# Tuning a minibinder against bacterial single-stranded DNA-binding protein

The starting design was an 81-residue, three-helix minibinder, modelled with its first two helices across the strands of a bacterial single-stranded DNA-binding protein.

Target sequence: MNVNKAIVMGNLTRDPETRTLPSGQTVTSFSLATNRFWTDKESGEKKKQAEYHNIIAWGRLGEISQQFLKKGSLVYVEGRLQTKNWQDPQGNKKTRTEIVTEMLQLGPRPGGTRMEQSEKEKPNEENPVSNEINVEEIPF

Starting binder sequence: GGGGEEEAEMLRLMEIIKERISALLSRLMRRVRRGEISEEEKQRKANRLMRLYEEMEEAVEEDDVEKLERILRILEELEAQ

Folding the sequences together gives this model.
Amino acid sequence: MNVNKAIVMGNLTRDPETRTLPSGQTVTSFSLATNRFWTDKESGEKKKQAEYHNIIAWGRLGEISQQFLKKGSLVYVEGRLQTKNWQDPQGNKKTRTEIVTEMLQLGPRPGGTRMEQSEKEKPNEENPVSNEINVEEIPF
Amino acid sequence: GGGGEEEAEMLRLMEIIKERISALLSRLMRRVRRGEISEEEKQRKANRLMRLYEEMEEAVEEDDVEKLERILRILEELEAQ
């Protein structure tokens, strides 16, 4: 029995980079920062440790990422770890671990989140225009 | 206490809140995959959790321990559902 799952939530360090392959498939990559904070006992100074995560989003998730994410955006990602190995032109071995996105939840936006309602397969649309009242206003 | 103890408490609360929000978001993703909740219900609840995350960050920036404690109580109530 095997499990390969990664879960991160954080802020983009810069705008996503997107490519469209000849097949029409979209590939989007971005980096997320997750932070740990503490206070240094000796100096009293607030400290921060950041970890950076390479995120890959294919297809529709890549399109959503490109359309709605930018530097500083808050996003929640579930995915799988994938490690790439290659040699550069100088013969040096290179390795890069990425999280391949399987589920994506965009952070909240002022004035509504209609695109978040459709970022995953949604029940048949009732009428996107008449459904502009977002689910954020529904009592929890 | 002194200022150092209050700041250490804020950082502790922040880390607890972050862990609980992440766990609740992960639970929502599993429930929608299993068909236990609709995508619409998942989006409503996830949006609320992510807003609480942003409120937590604001509370830390403002040194508002009482707000952090309130956020944690909200999360505990949500976990009980």

The binder's L11 and M14 rested on target F37, while its L25, M29, M50 and Y53 covered a patch around target M9, L74, Y76 and Q105. Binder K45 and L78 met the target's terminal F140.

All structures, and all verdicts on whether binding rose, fell or held, were computed rather than measured. Each variant carried mutations in the binder and was compared with the reference, meaning the best design so far.

## 1. I21T/R51H

I21 only grazed target M9, and R51 lay against target P108. Predicted binding was severely impaired. No reliable pose emerged, so the cause was uncertain, though polar, β-branched threonine may have destabilized the first helix.

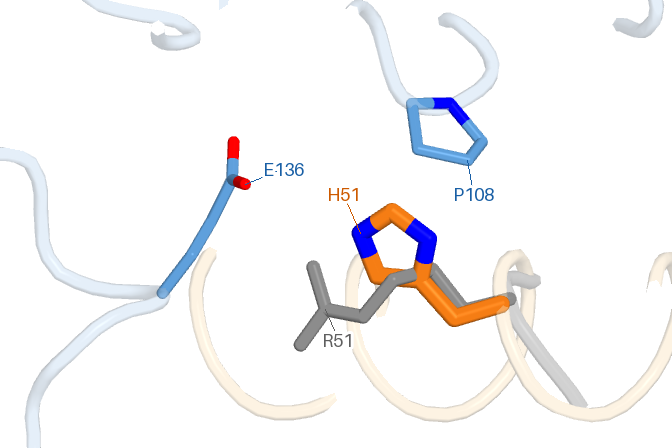
R51H is overlaid on the reference pose near target P108 and E136, with the old side chain gray, the new one orange and target residues blue. In every panel, a dashed line is a polar contact in that particular model; the discussion ignores those that don't recur across predictions.

## 2. M29A/E39L

M29 spanned target Y76, E78, M103 and Q105, whereas E39 had no stable partner. Modelled binding moved downward. A29 merely brushed target E78 and M103, L39 found no partner, and the binder shifted, losing a hydrogen bond to target Y76 and its packing on F140. Alanine was probably too short to replace methionine.

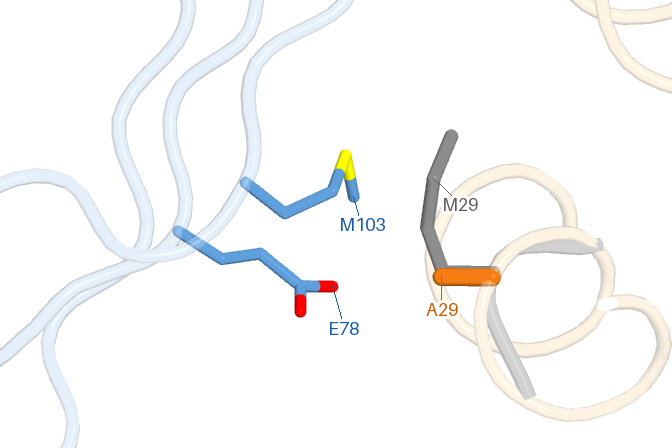
M29A is shown by target E78 and M103, with the old binder overlaid on the new pose.

## 3. E7K/Q43F

E7 and Q43 made only glancing contact with target K46 and E119, respectively. Relative to the reference, predicted binding deteriorated sharply. The binder could not be placed with confidence. Repulsion between K7 and target K46 was one possible cause, inseparable here from the added bulk of F43.

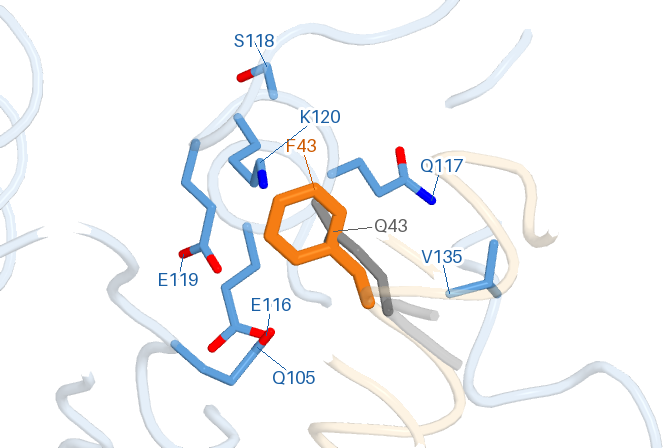
Q43F is overlaid on the reference pose near target Q105, E119 and V135.

## 4. E39V/K42A

In the second helix, E39 had no lasting contact, while K42 hydrogen-bonded to target Q105. The pair was computed to be strongly unfavorable and gave no dependable pose. Alanine could not supply that hydrogen bond, and valine may also have weakened the helix.

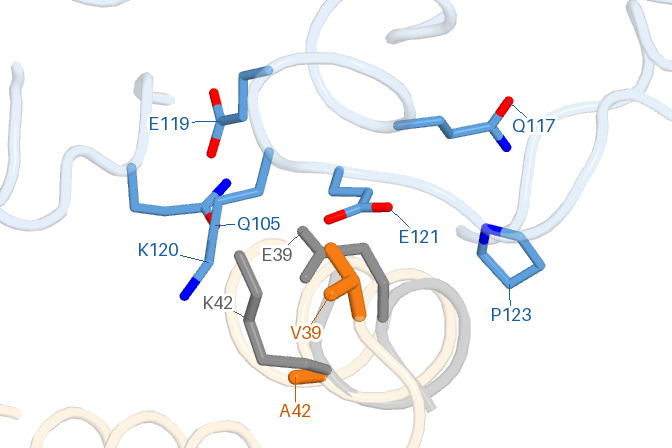
E39V/K42A is overlaid on the reference pose near target Q105, E119 and K120.

## 5. R48M/M50R

R48 skimmed target F140, and M50 nestled among target M9, L74, V75 and Q105 through P108. These mutations heavily disfavored predicted binding. There was no trustworthy pose to inspect, but placing charged arginine in a largely nonpolar site was a likely penalty.

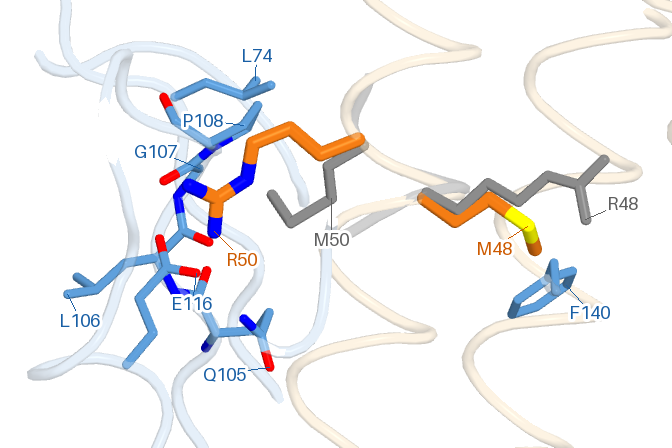
R48M/M50R is overlaid on the reference pose near target L74, Q105, P108 and F140.

## 6. L11V/K67R

L11 leaned on target F37, while K67, in the third helix, had no steady partner. Predicted binding improved, and this variant replaced the starting design as the reference.

V11 touched target F37, W38 and K46, and binder E15 gained a hydrogen bond to the F37 backbone, although M50 lost contact with target Q105. The smaller valine perhaps let the first helix settle closer. R67 remained unengaged, but an indirect contribution could not be excluded.

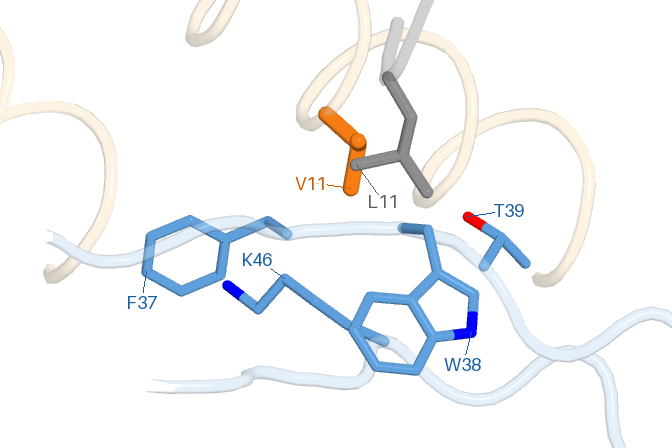
L11V is shown with target F37, W38, T39 and K46.

## 7. M14L/E57Q

M14 packed against target F37, and E57 scarcely reached target N11. Modelled binding moved upward, so both mutations joined L11V/K67R in the reference.

L14 kept the contact with target F37, and Q57 hydrogen-bonded to N11. Binder E7 gained packing and a backbone hydrogen bond at target K46, while M50 traded target P108 for Q105. Glutamine's ability to both donate and accept hydrogen bonds may have helped, though neither mutation was tested alone.

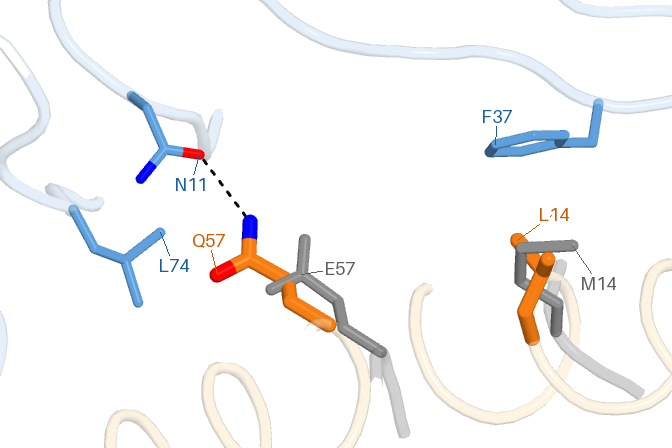
M14L/E57Q is shown with target N11, F37 and L74.

## 8. V32F/M50T

V32 lightly touched target M103, while M50 now contacted target M9, L74, V75, Y76, Q105 and G107. Computed binding deteriorated. F32 settled onto target M103, but T50 retained only M9 and G107, and binder E7 lost its hydrogen bond. The short threonine probably left too much of its site empty.

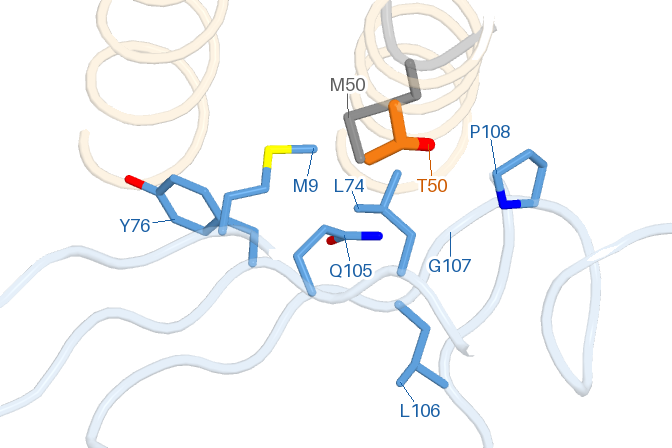
M50T is shown among target M9, L74, Y76, Q105 and G107.

## 9. E7A/I21L

E7 lay against target K46 and hydrogen-bonded to its backbone, while I21 hardly met target M9. The prediction was highly unfavorable, with no convincing pose. Losing the glutamate's contacts or disturbing the binder's own packing around position 21 could have been responsible.

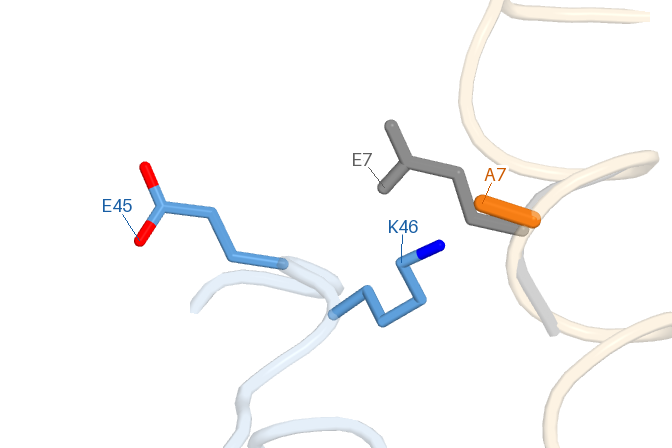
E7A is overlaid on the reference pose beside target E45 and K46.

## 10. L14A/Q57H

L14 rested on target F37, and Q57 hydrogen-bonded to target N11. The mutations had a roughly neutral influence on predicted binding and were not kept.

In a shifted pose, A14 barely reached target F37, but H57 packed against it. Binder Q43 gained a hydrogen bond to target Q105 as E7 lost its own to target K46. The histidine ring and the rearranged contacts may have offset the missing leucine.

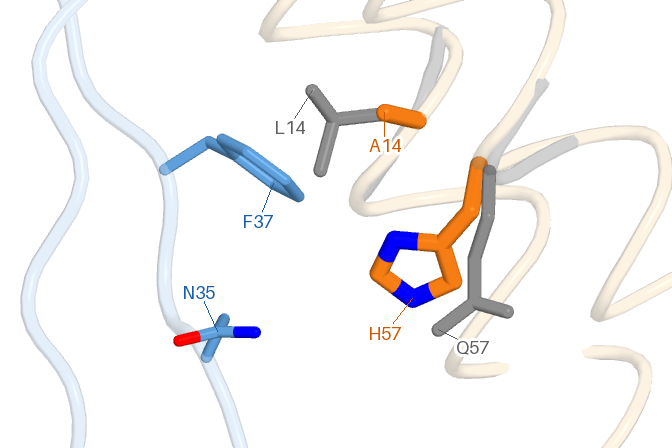
L14A/Q57H is shown by target N35 and F37, with the old binder overlaid on the new pose.

## 11. L14R/M50L

L14 covered target F37, and M50 filled the site between target M9, L74 and G107. Binding was predicted to be greatly impaired, and no pose was reliable. Arginine may have suited the F37 contact poorly, or branched leucine may have fitted badly where flexible methionine had lain.

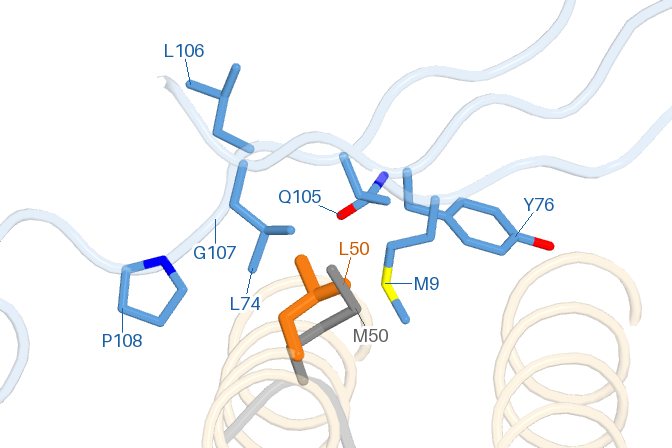
M50L is shown among target M9, L74, Y76 and Q105.

## 12. L25Y/Q43M

L25 sat on target M9 and Y76, while Q43 grazed target Q105. Modelled binding moved steeply downward, leaving the binder's placement unresolved. Tyrosine's larger ring and hydroxyl possibly crowded a site that accommodated leucine.

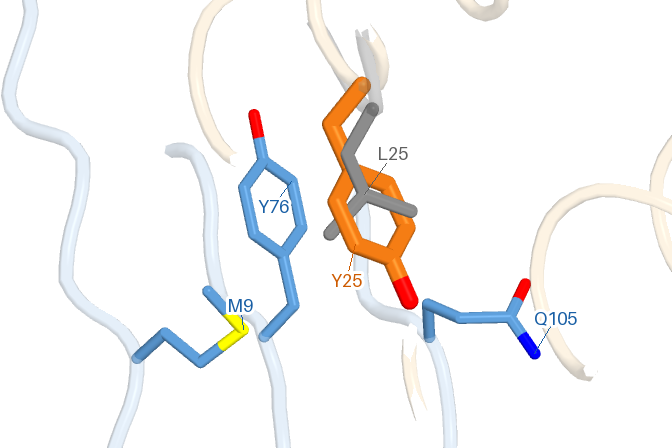
L25Y is overlaid on the reference pose near target M9, Y76 and Q105.

## 13. L25F/M50F

L25 and M50 both touched target M9 and Y76, from different helices. Against the reference, predicted binding deteriorated.

F25 kept those partners, F50 extended to target L106 and P108, and the binder gained contacts with the target's tail, I138 to F140. However, binder E7 lost its hydrogen bond and M29 left target Y76. The contacts alone did not explain the decline, though two new rings may have competed for space.

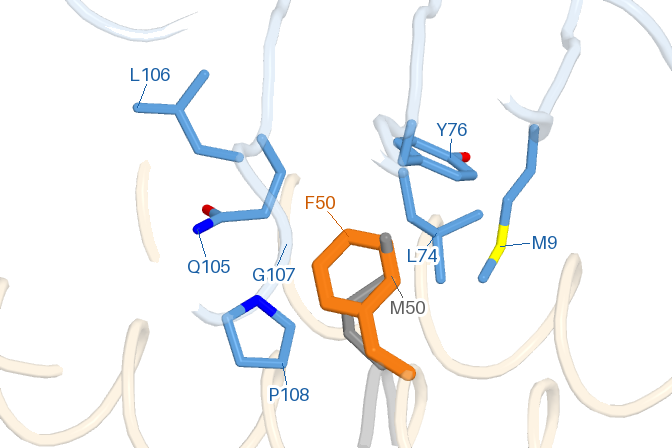
M50F is shown among target M9, L74, Y76, L106 and P108.

## 14. A8S/L25F

A8 just brushed target T39, and L25 contacted target M9 and Y76. This combination was computed to be very unfavorable. Both new residues kept the same partners, but the binder shifted, losing hydrogen bonds to target K46 and Q105 along with M29's packing on Q105. A second decline with L25F suggested that the ring displaced neighboring contacts, although serine may also have weakened the helix.

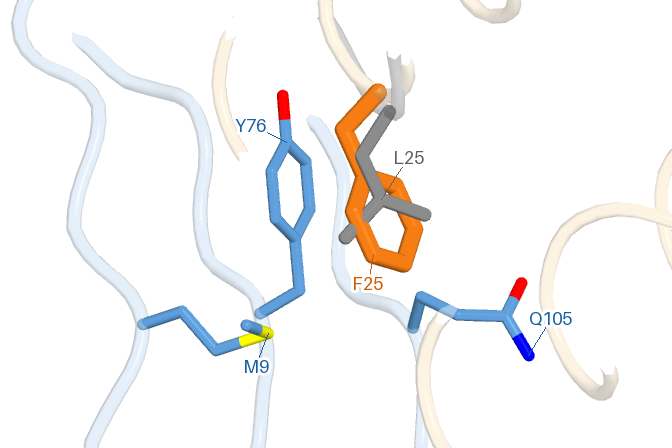
L25F is shown by target M9, Y76 and Q105, with the old binder overlaid on the new pose.

## 15. E15I/L25D

E15 hydrogen-bonded to the backbone of target F37, and L25 lay on target M9 and Y76. The mutations strongly disfavored modelled binding and yielded no credible pose. Either could have hurt, since isoleucine's side chain could not form that bond and aspartate brought charge to a hydrophobic contact.

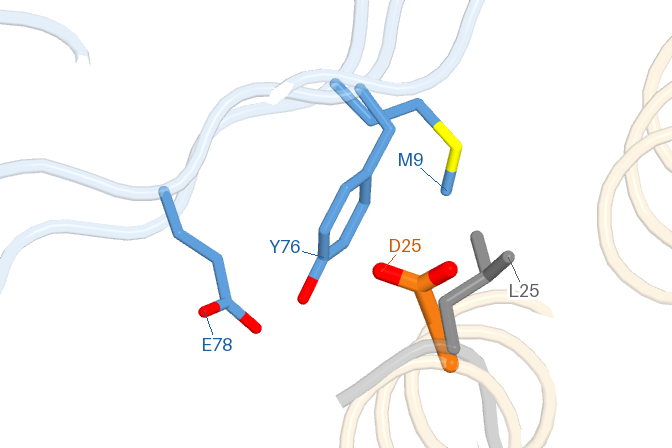
L25D is overlaid on the reference pose near target M9, Y76 and E78.

## 16. R33D/M50E

R33 formed a salt bridge with target E78 while lying near the like-charged target K5, and M50 occupied the site by target M9 and L74. Expected binding was badly impaired, with no secure pose. D33 may have repelled target E78, and burying E50 was probably costly.

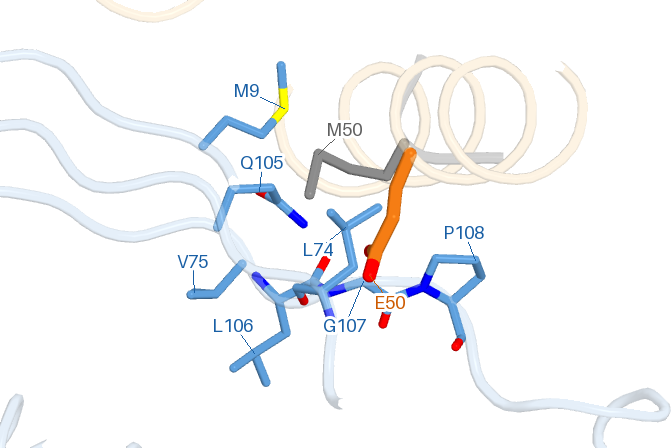
M50E is overlaid on the reference pose among target M9, L74, V75 and Q105.

## 17. M50F/Y53F

M50 and Y53, a helical turn apart, shared target M9 and L74. Predicted binding moved upward, and this variant became the reference.

F53 kept its predecessor's partners, while F50 added target L106 and P108. As the pose shifted, binder M10 met target K46, R27 met target F140 and Q43 hydrogen-bonded to target Q105, although E7 lost its hydrogen bond. Phenylalanine plausibly filled the site at position 50 more fully, but the contrast with L25F/M50F showed that the accompanying mutation mattered.

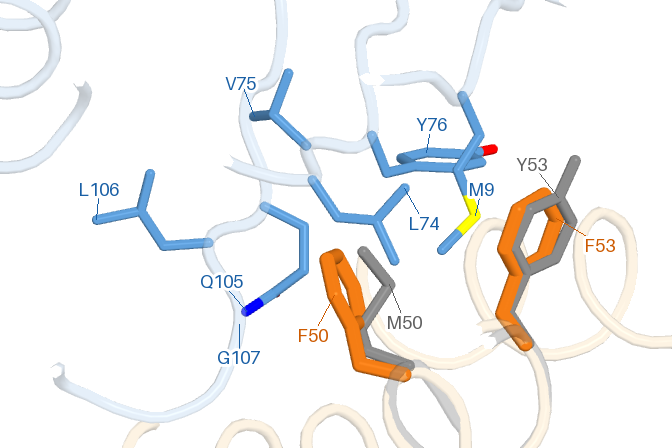
M50F/Y53F is shown by target M9, L74, Y76 and Q105, with the old binder overlaid on the new pose.

## The resulting design and what the target favored

The best design carried L11V/M14L/M50F/Y53F/E57Q/K67R. It was predicted to bind far better than the start, with a confidently modelled interface.

Final binder sequence: GGGGEEEAEMVRLLEIIKERISALLSRLMRRVRRGEISEEEKQRKANRLFRLFEEMQEAVEEDDVERLERILRILEELEAQ

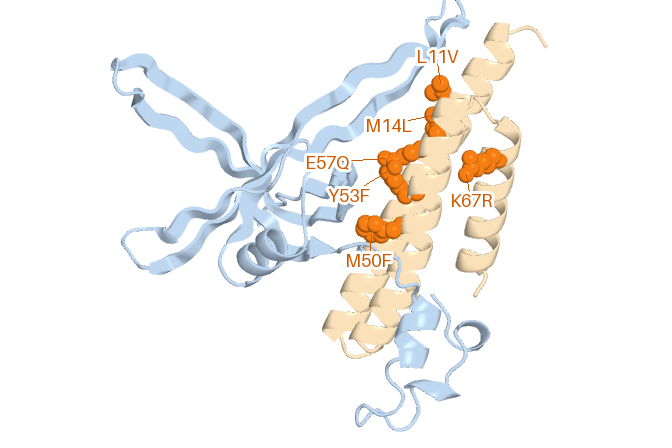
The final complex is shown with the target pale blue, the binder pale orange and the side chains that differ from the start as orange spheres.

Because mutations came in pairs, preferences at single positions remained inferences. The predictions favored a hydrophobic center over target M9, L74, Y76 and M103, with leucine at binder position 25, a long methionine at 29, and phenylalanines together at 50 and 53. Around target F37, they favored compact nonpolar residues, V11 and L14, although A14 was tolerated alongside H57.

Polar side chains bordered this center in the best model. Binder K42 and Q43 hydrogen-bonded to target Q105, and Q57 to target N11. Binder R27, R31 and K45 held the backbone of the target's tail, while leucines packed around its F140.

The predictions disfavored variants with charge at binder position 25 or 50, an aromatic ring at 25, or threonine or leucine at 50. They also went against variants that cut M29 or K42 back to alanine, or that replaced E7 or I21.